# Mutating a minibinder against a DNA repair methyltransferase

The target is methylated-DNA--[protein]-cysteine S-methyltransferase from an unclassified Nitrospirota bacterium. The site covers a helix near its C-terminus and the neighboring loops.

Target sequence: MSIVVKTDWGWIGVRATDRGIARVVLPCRRRADALSEIAPARSPSPSGRGEGEGVAVRLEKRAISLLADYFRTGRMDWNLPLDLGGATDFEKVVWQAARGIPPGSVVTYGEMARRIGKPGAARAVGRALGRNPVPVAVPCHRIVGANGRLTGFSAPGGVELKARLIFHERAYGRE

Starting minibinder, 74 residues: MFDLDLDKEINMLEQLLGHVAKRDKKLAKFVEKLIKKLKRAKKKGTISDEDLRELKEEFKKIPKGLRKSFYKDD

Computed backbone of the complex, before any changes:
């Protein structure tokens, strides 16, 4: 199941399972691109029960509403479950630590490595962030290189999208 | 509250400018203005409370330009 909607930034998408949101697609130029990005790599789980489709649809509707609001405002309080079942333990640790970075703030790959107790693992942190299936909900765009270098953002839109996300969050401040 | 590493901020904005300069002249001019203000603050070695307030207001203006320019052919 999946939902794709148009925002001012372009087409965004989400896909959920009965366990949580499994995929978020950052803005794409065309609807077809968002649909292609949201699709599972292979067929869904063969053990799927019909009841899971109702839960997944409700989660998708809530998630897409939160994301649409985020692209309008720069703020979101993500309170929906994530289904990260295909992720390694290391990836889950990195992604969970990334969720602790406030909107508009940035942290280096080295500092992330220190926060998870693995100083020296900055390159591995970068690889884990590049595999993030739920950007924004897990705010991988808030991790940057030394001195603010914006390399390493693999989503469509690349470095420009990463910069736009950071500055979008900074501009919608209560201060 | 507004804890700036000015070199980092300038560097991030210059990278954004490089990507938008040909696609969105209004956003590019706005980003250039912000870079100039940050470079002036860096040269002074300090940032006054009034300068900080002005920078915060300028940051609030970025989202409108960002939204309009990203996929403007759509």
């Amino acid at each position: 199941m999946s939902i794709v909607v148009k925002t001012d930034w372009g087409w965004i998408g989400v896909r959920a399972t009965d366990r949580g949101i499994a995929r978020v697609v950052l803005p794409c130029r065309r609807r077809a691109d968002a649909l292609s990005e949201i699709a599972p790599a292979r067929s869904p789980s063969p053990s799927g029960r019909g009841e899971g489709e109702g839960v997944a649809v409700r989660l998708e509707k809530r998630a897409i509403s939160l994301l649409a609001d985020y692209f309008r405002t720069g703020r979101m309080d993500w309170n929906l479950p994530l289904d990260l079942g295909g992720a390694t333990d290391f990836e889950k640790v990195v992604w969970q630590a990334a969720r602790g970075i406030p909107p508009g703030s940035v942290v280096t790959y080295g500092e992330m490595a220190r926060r998870i107790g693995k100083p020296g693992a900055a390159r591995a942190v970068g690889r884990a962030l590049g595999r993030n299936p739920v950007p924004v909900a897990v705010p991988c765009h808030r991790i940057v290189g030394a001195n603010g270098r914006l390399t390493g953002f693999s989503a469509p839109g690349g470095v420009e999208l990463k910069a736009r996300l950071i500055f979008h969050e900074r501009a919608y401040g209560r201060e | 509250m507004f804890d700036l590493d000015l070199d980092k901020e300038i560097n991030m904005l210059e990278q954004l400018l490089g990507h938008v300069a040909k696609r969105d002249k209004k956003l590019a001019k706005f980003v250039e203005k912000l870079i100039k203000k940050l470079k002036r603050a860096k040269k002074k070695g300090t940032i006054s409370d009034e300068d900080l307030r002005e920078l915060k207001e300028e940051f609030k203006k970025i989202p409108k330009g960002l939204r309009k320019s990203f996929y403007k052919d759509d």

All structures and binding effects here are computational estimates that only experiments could confirm. Each mutant carries one new binder mutation and is compared with the template, the leading design at that point.

## 1. Position 49

Changing aspartate 49 to lysine leaves predicted binding essentially unchanged. Neither side chain, on binder helix 3, keeps a lasting contact with the target, which probably explains why reversing the charge matters so little. The starting design remains the template.

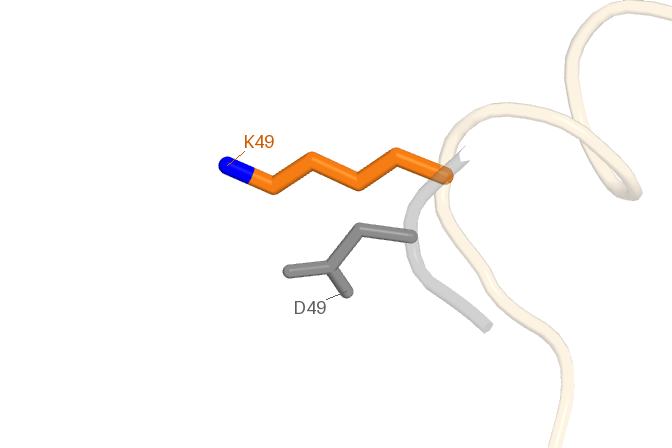
Aspartate 49 to lysine, with the old side chain gray and the new one orange; target residues, blue in these close-ups, are too distant to appear here. Here and below, any dashes link polar atoms that lie close in one sampled model; the description keeps to bonds found in a majority of the models.

## 2. Position 11

Replacing asparagine 11 with glycine is predicted to strengthen binding. The asparagine, on helix 1, hydrogen bonds to the backbone of target Asn147, whereas glycine only grazes Asn147 and Gly148. Meanwhile, binder Phe2 gains contacts with target Gly104 and Arg170. Removing the side chain may let the helix settle more comfortably against this loop. This mutant becomes the template.

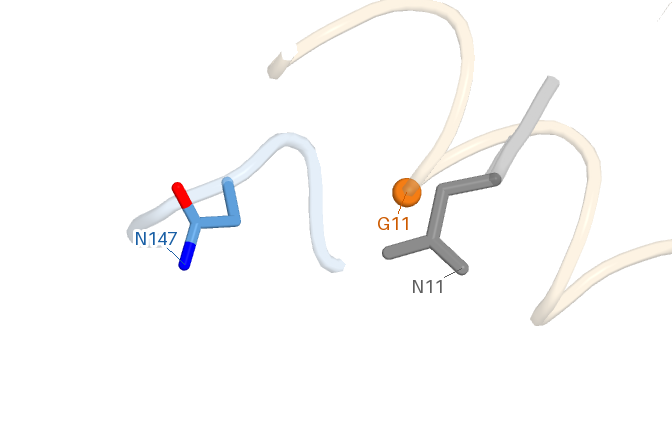
Asparagine 11 to glycine, beside target Asn147.

## 3. Position 9

Mutating glutamate 9 to glutamine is predicted to destabilize the complex severely. The glutamate, on helix 1, forms a salt bridge with target Arg170, and the mutant cannot be placed reliably on the target. Glutamine has a similar shape but is neutral, so the negative charge is probably what matters. Glu9 stays.

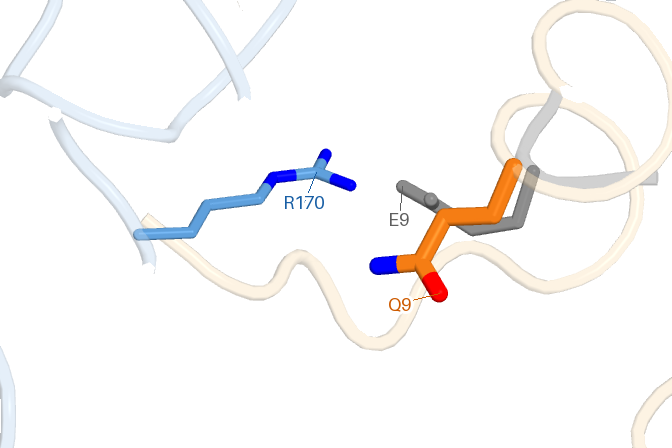
Glutamate 9 to glutamine near target Arg170, with the mutant superimposed on the template's pose.

## 4. Position 11

With glycine 11 changed to alanine, computed binding goes down. Alanine presses against target Asn147, which glycine only brushes. Alanine normally suits a helix better, but glycine has now outperformed both alternatives, suggesting that this loop leaves little room for a side chain. Gly11 is kept.

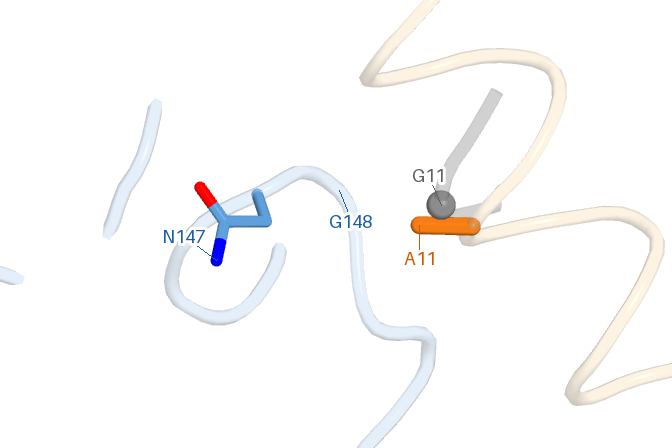
Glycine 11 to alanine, facing target Asn147 and Gly148.

## 5. Position 12

The predicted effect of methionine 12 to isoleucine is strongly negative. Methionine reaches from helix 1 to target Gly148 and Leu150, while the mutant's binding arrangement is too uncertain to interpret. Both residues are hydrophobic, so shape is the likely issue: flexible methionine may fit where a shorter, β-branched side chain cannot. The template keeps Met12.

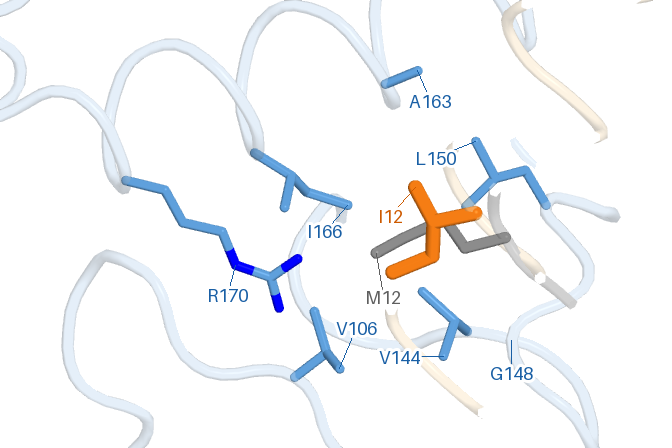
Methionine 12 to isoleucine, among target residues including Gly148, Leu150 and Ile166.

## 6. Position 63

Swapping proline 63 for valine is predicted to stabilize the complex. Both residues touch target Phe167 and His168, although proline's backbone hydrogen bond to target Arg164 disappears. Nearby, binder Phe59 gains contacts with target Arg170 and Ala171. Removing proline's backbone constraint may let helix 3 lie better along the target helix. Val63 joins the template.

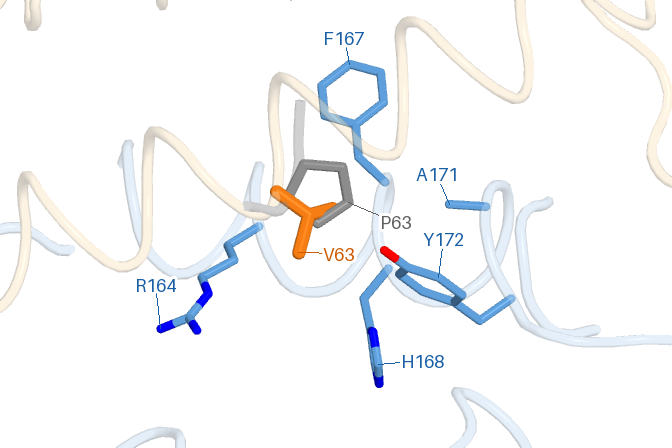
Proline 63 to valine, with target residues including Arg164, Phe167 and His168.

## 7. Position 66

Predicted binding is reduced by mutating leucine 66 to glutamine. Leucine, on helix 3, rests against target Glu160, Ala163 and Arg164. Glutamine keeps the Arg164 contact and hydrogen bonds to the Glu160 backbone, but loses Ala163. The new bond apparently does not repay the loss of nonpolar packing, and Leu66 stays.

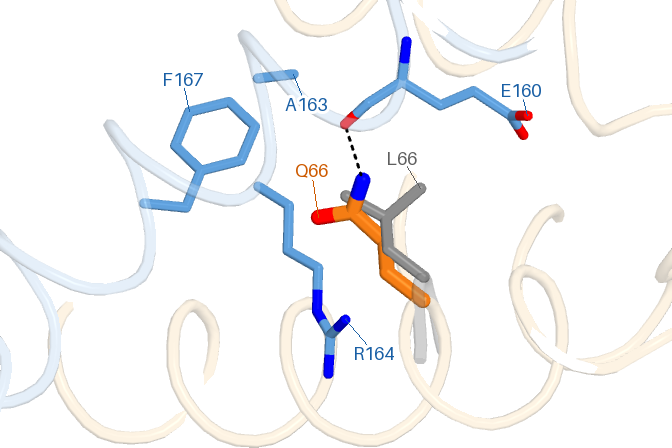
Leucine 66 to glutamine, against target Glu160, Ala163, Arg164 and Phe167.

## 8. Position 2

Phenylalanine 2 to tyrosine makes little difference to computed binding. In the binder's N-terminal loop, phenylalanine touches target Gly104 and Arg170, while tyrosine meets Arg174 instead. A flexible end may simply trade one contact for another. The template is unchanged.

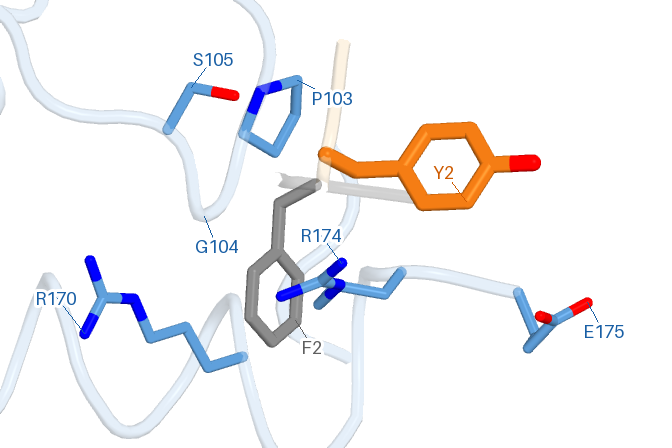
Phenylalanine 2 to tyrosine, near target residues including Gly104, Arg170 and Arg174.

## 9. Position 70

When phenylalanine 70 becomes leucine, predicted binding holds steady. The ring, in the binder's C-terminal tail, lies against target Cys28 and Arg29, whereas leucine contacts Gly157, Glu160 and Leu161. The two patches seem to offer comparable packing, so an aromatic ring looks optional. Phe70 is retained.

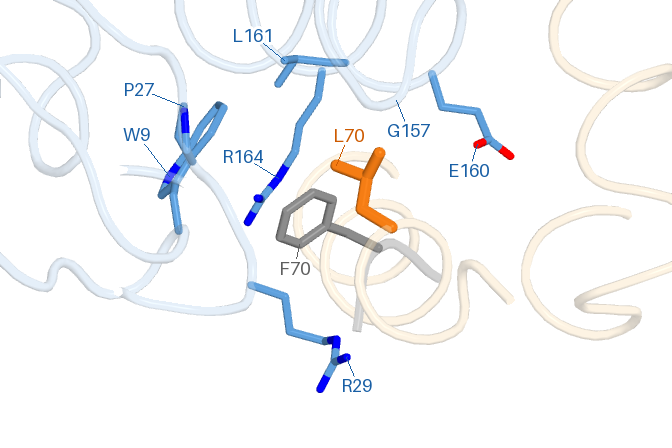
Phenylalanine 70 to leucine, with target residues including Arg29, Gly157, Glu160 and Leu161.

## 10. Position 66

Trimming leucine 66 to alanine is predicted to weaken binding sharply. Of leucine's target partners, alanine keeps Arg164 but loses Glu160 and Ala163. Together with the glutamine mutant, this suggests that the position needs both bulk and hydrophobicity, with missing bulk the costlier defect. Leu66 again stays.

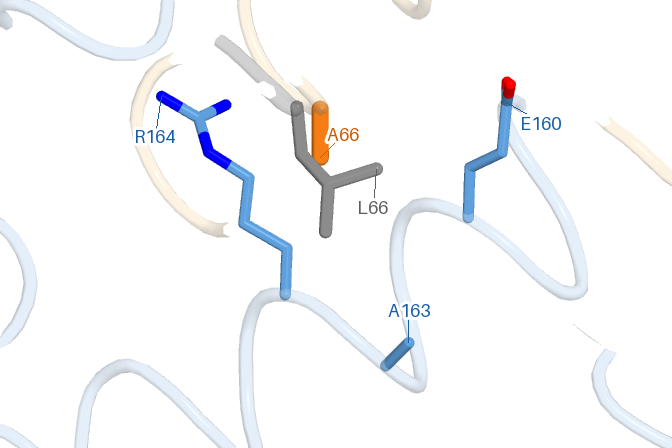
Leucine 66 to alanine, opposite target Glu160, Ala163 and Arg164.

## 11. Position 20

Valine 20 to leucine has a roughly neutral predicted effect. Valine, on helix 1, sits against target Glu160, and the larger leucine makes only glancing contact with it. This contact probably contributes little, and the template keeps valine.

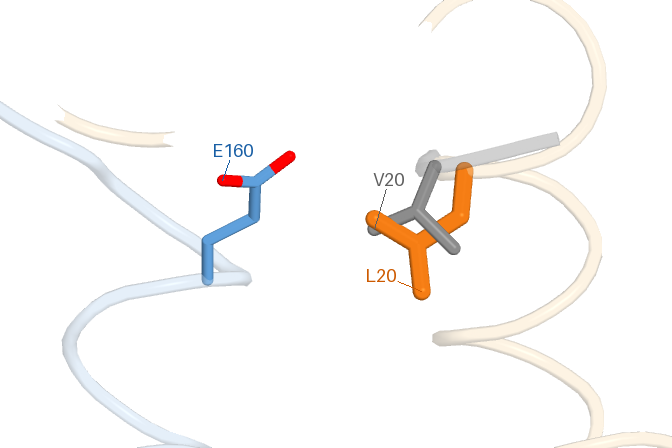
Valine 20 to leucine, next to target Glu160.

## 12. Position 2

Computed binding hardly moves with phenylalanine 2 to isoleucine. Isoleucine keeps the contact with target Arg170 and exchanges Gly104 for Arg174. As with tyrosine, the loop seems able to accommodate a different large side chain without gain or loss. Phe2 remains.

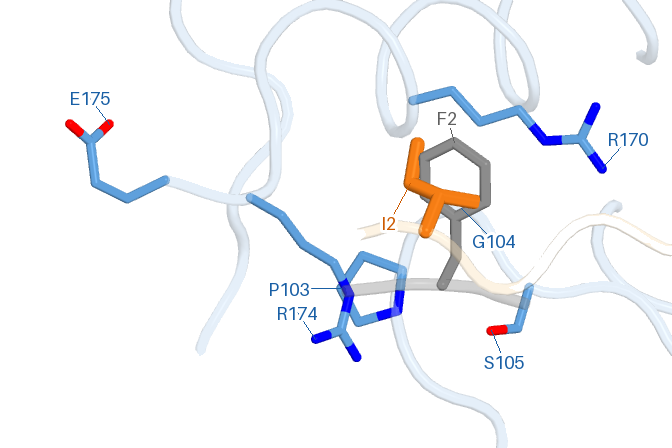
Phenylalanine 2 to isoleucine, near target residues including Gly104, Arg170 and Arg174.

## 13. Position 13

Changing leucine 13 to phenylalanine is predicted to destabilize the complex. Both side chains reach from helix 1 to target Phe167, so the local contacts do not explain the drop. Elsewhere, binder Lys8 loses target Asn147 and binder Phe70 loses target Arg29, hinting that the larger ring shifts the fit. Leu13 is kept.

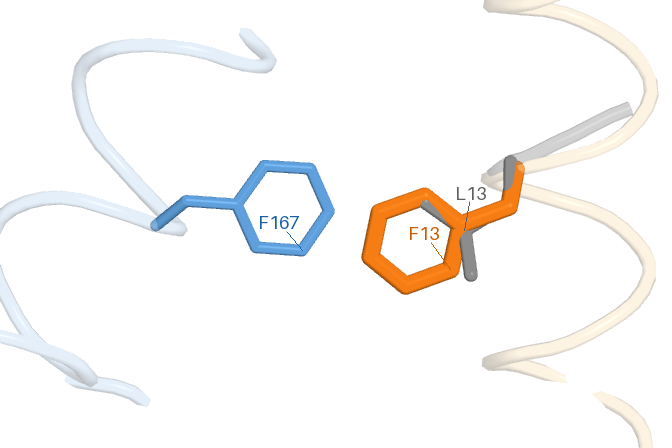
Leucine 13 to phenylalanine, beside target Phe167.

## 14. Position 8

With lysine 8 replaced by leucine, predicted binding is improved. Leucine, on helix 1, preserves lysine's contacts with target Asn147 and Gly148 and adds Thr108. A compact nonpolar side chain may cover this patch better than a charged one. The tail changes too, which could contribute: binder Ser69 meets target Glu160 and Leu161, and binder Arg67 no longer sits near the like-charged target Arg164. This mutant becomes the template.

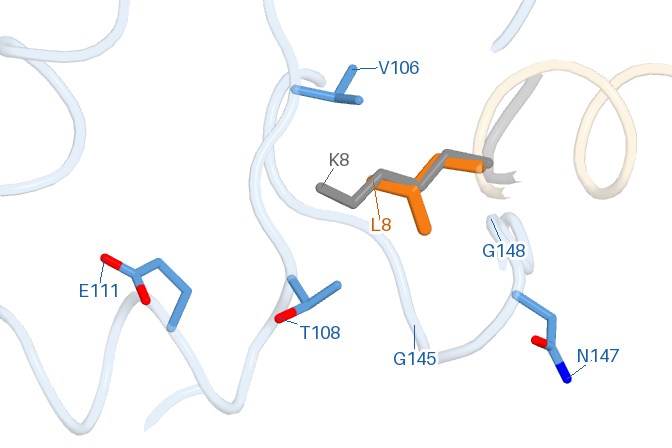
Lysine 8 to leucine, with target residues including Thr108, Asn147 and Gly148.

## 15. Position 73

Aspartate 73 to glutamine leaves computed binding about where it was. The aspartate, in the tail, forms a salt bridge with target Arg29, while glutamine only skims Ala155 and Gly157. Unlike the Glu9 pairing, this bridge seems dispensable, perhaps because a mobile chain end gains little from it. The template keeps Asp73.

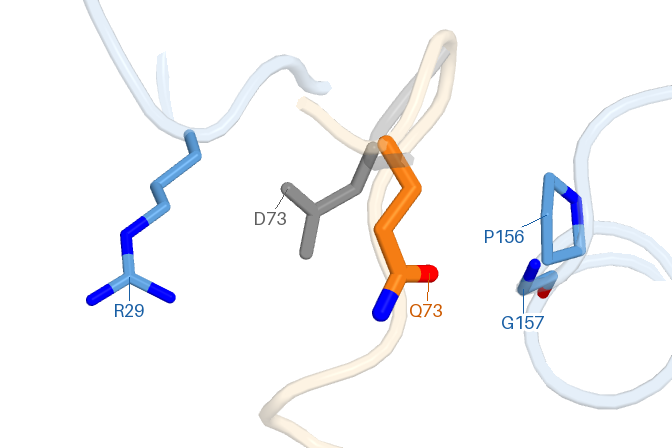
Aspartate 73 to glutamine, near target Arg29, Pro156 and Gly157.

## What the predictions favor

The best design overall is mutant 14, combining asparagine 11 to glycine, proline 63 to valine and lysine 8 to leucine. Its predicted binding is far better than the starting design's, and its interface is modelled with confidence.

Final sequence: MFDLDLDLEIGMLEQLLGHVAKRDKKLAKFVEKLIKKLKRAKKKGTISDEDLRELKEEFKKIVKGLRKSFYKDD

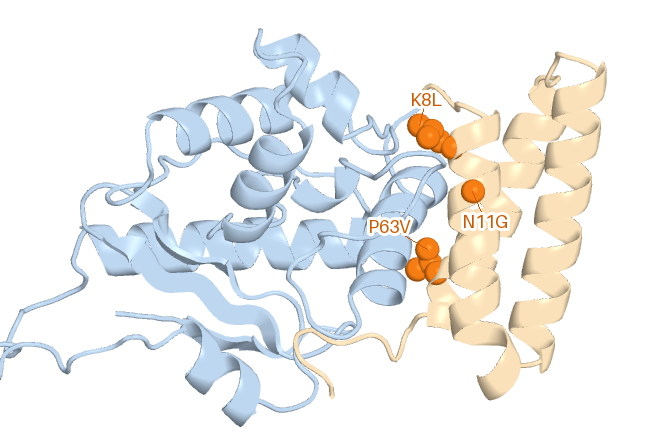
The final complex, with the target pale blue, the binder pale orange and the side chains that differ from the start as orange spheres.

The predictions favor a binder whose helices 1 and 3 cover the target helix around Ala163 and Phe167. The most sensitive binder positions are 9, which wants a negative charge opposite target Arg170; 12, which wants flexible methionine against target Gly148 and Leu150; and 66, which wants a bulky hydrophobic side chain over target Ala163. Beside target Asn147, the preferred binder residues are leucine at 8 and glycine at 11. Against target Phe167, they are leucine at 13 and valine at 63.

Binder positions 2, 20, 49, 70 and 73 tolerate the substitutions tried. The changes to avoid are neutralizing Glu9, putting a β-branched residue like isoleucine at 12, adding bulk at 11 or 13, and making Leu66 small or polar.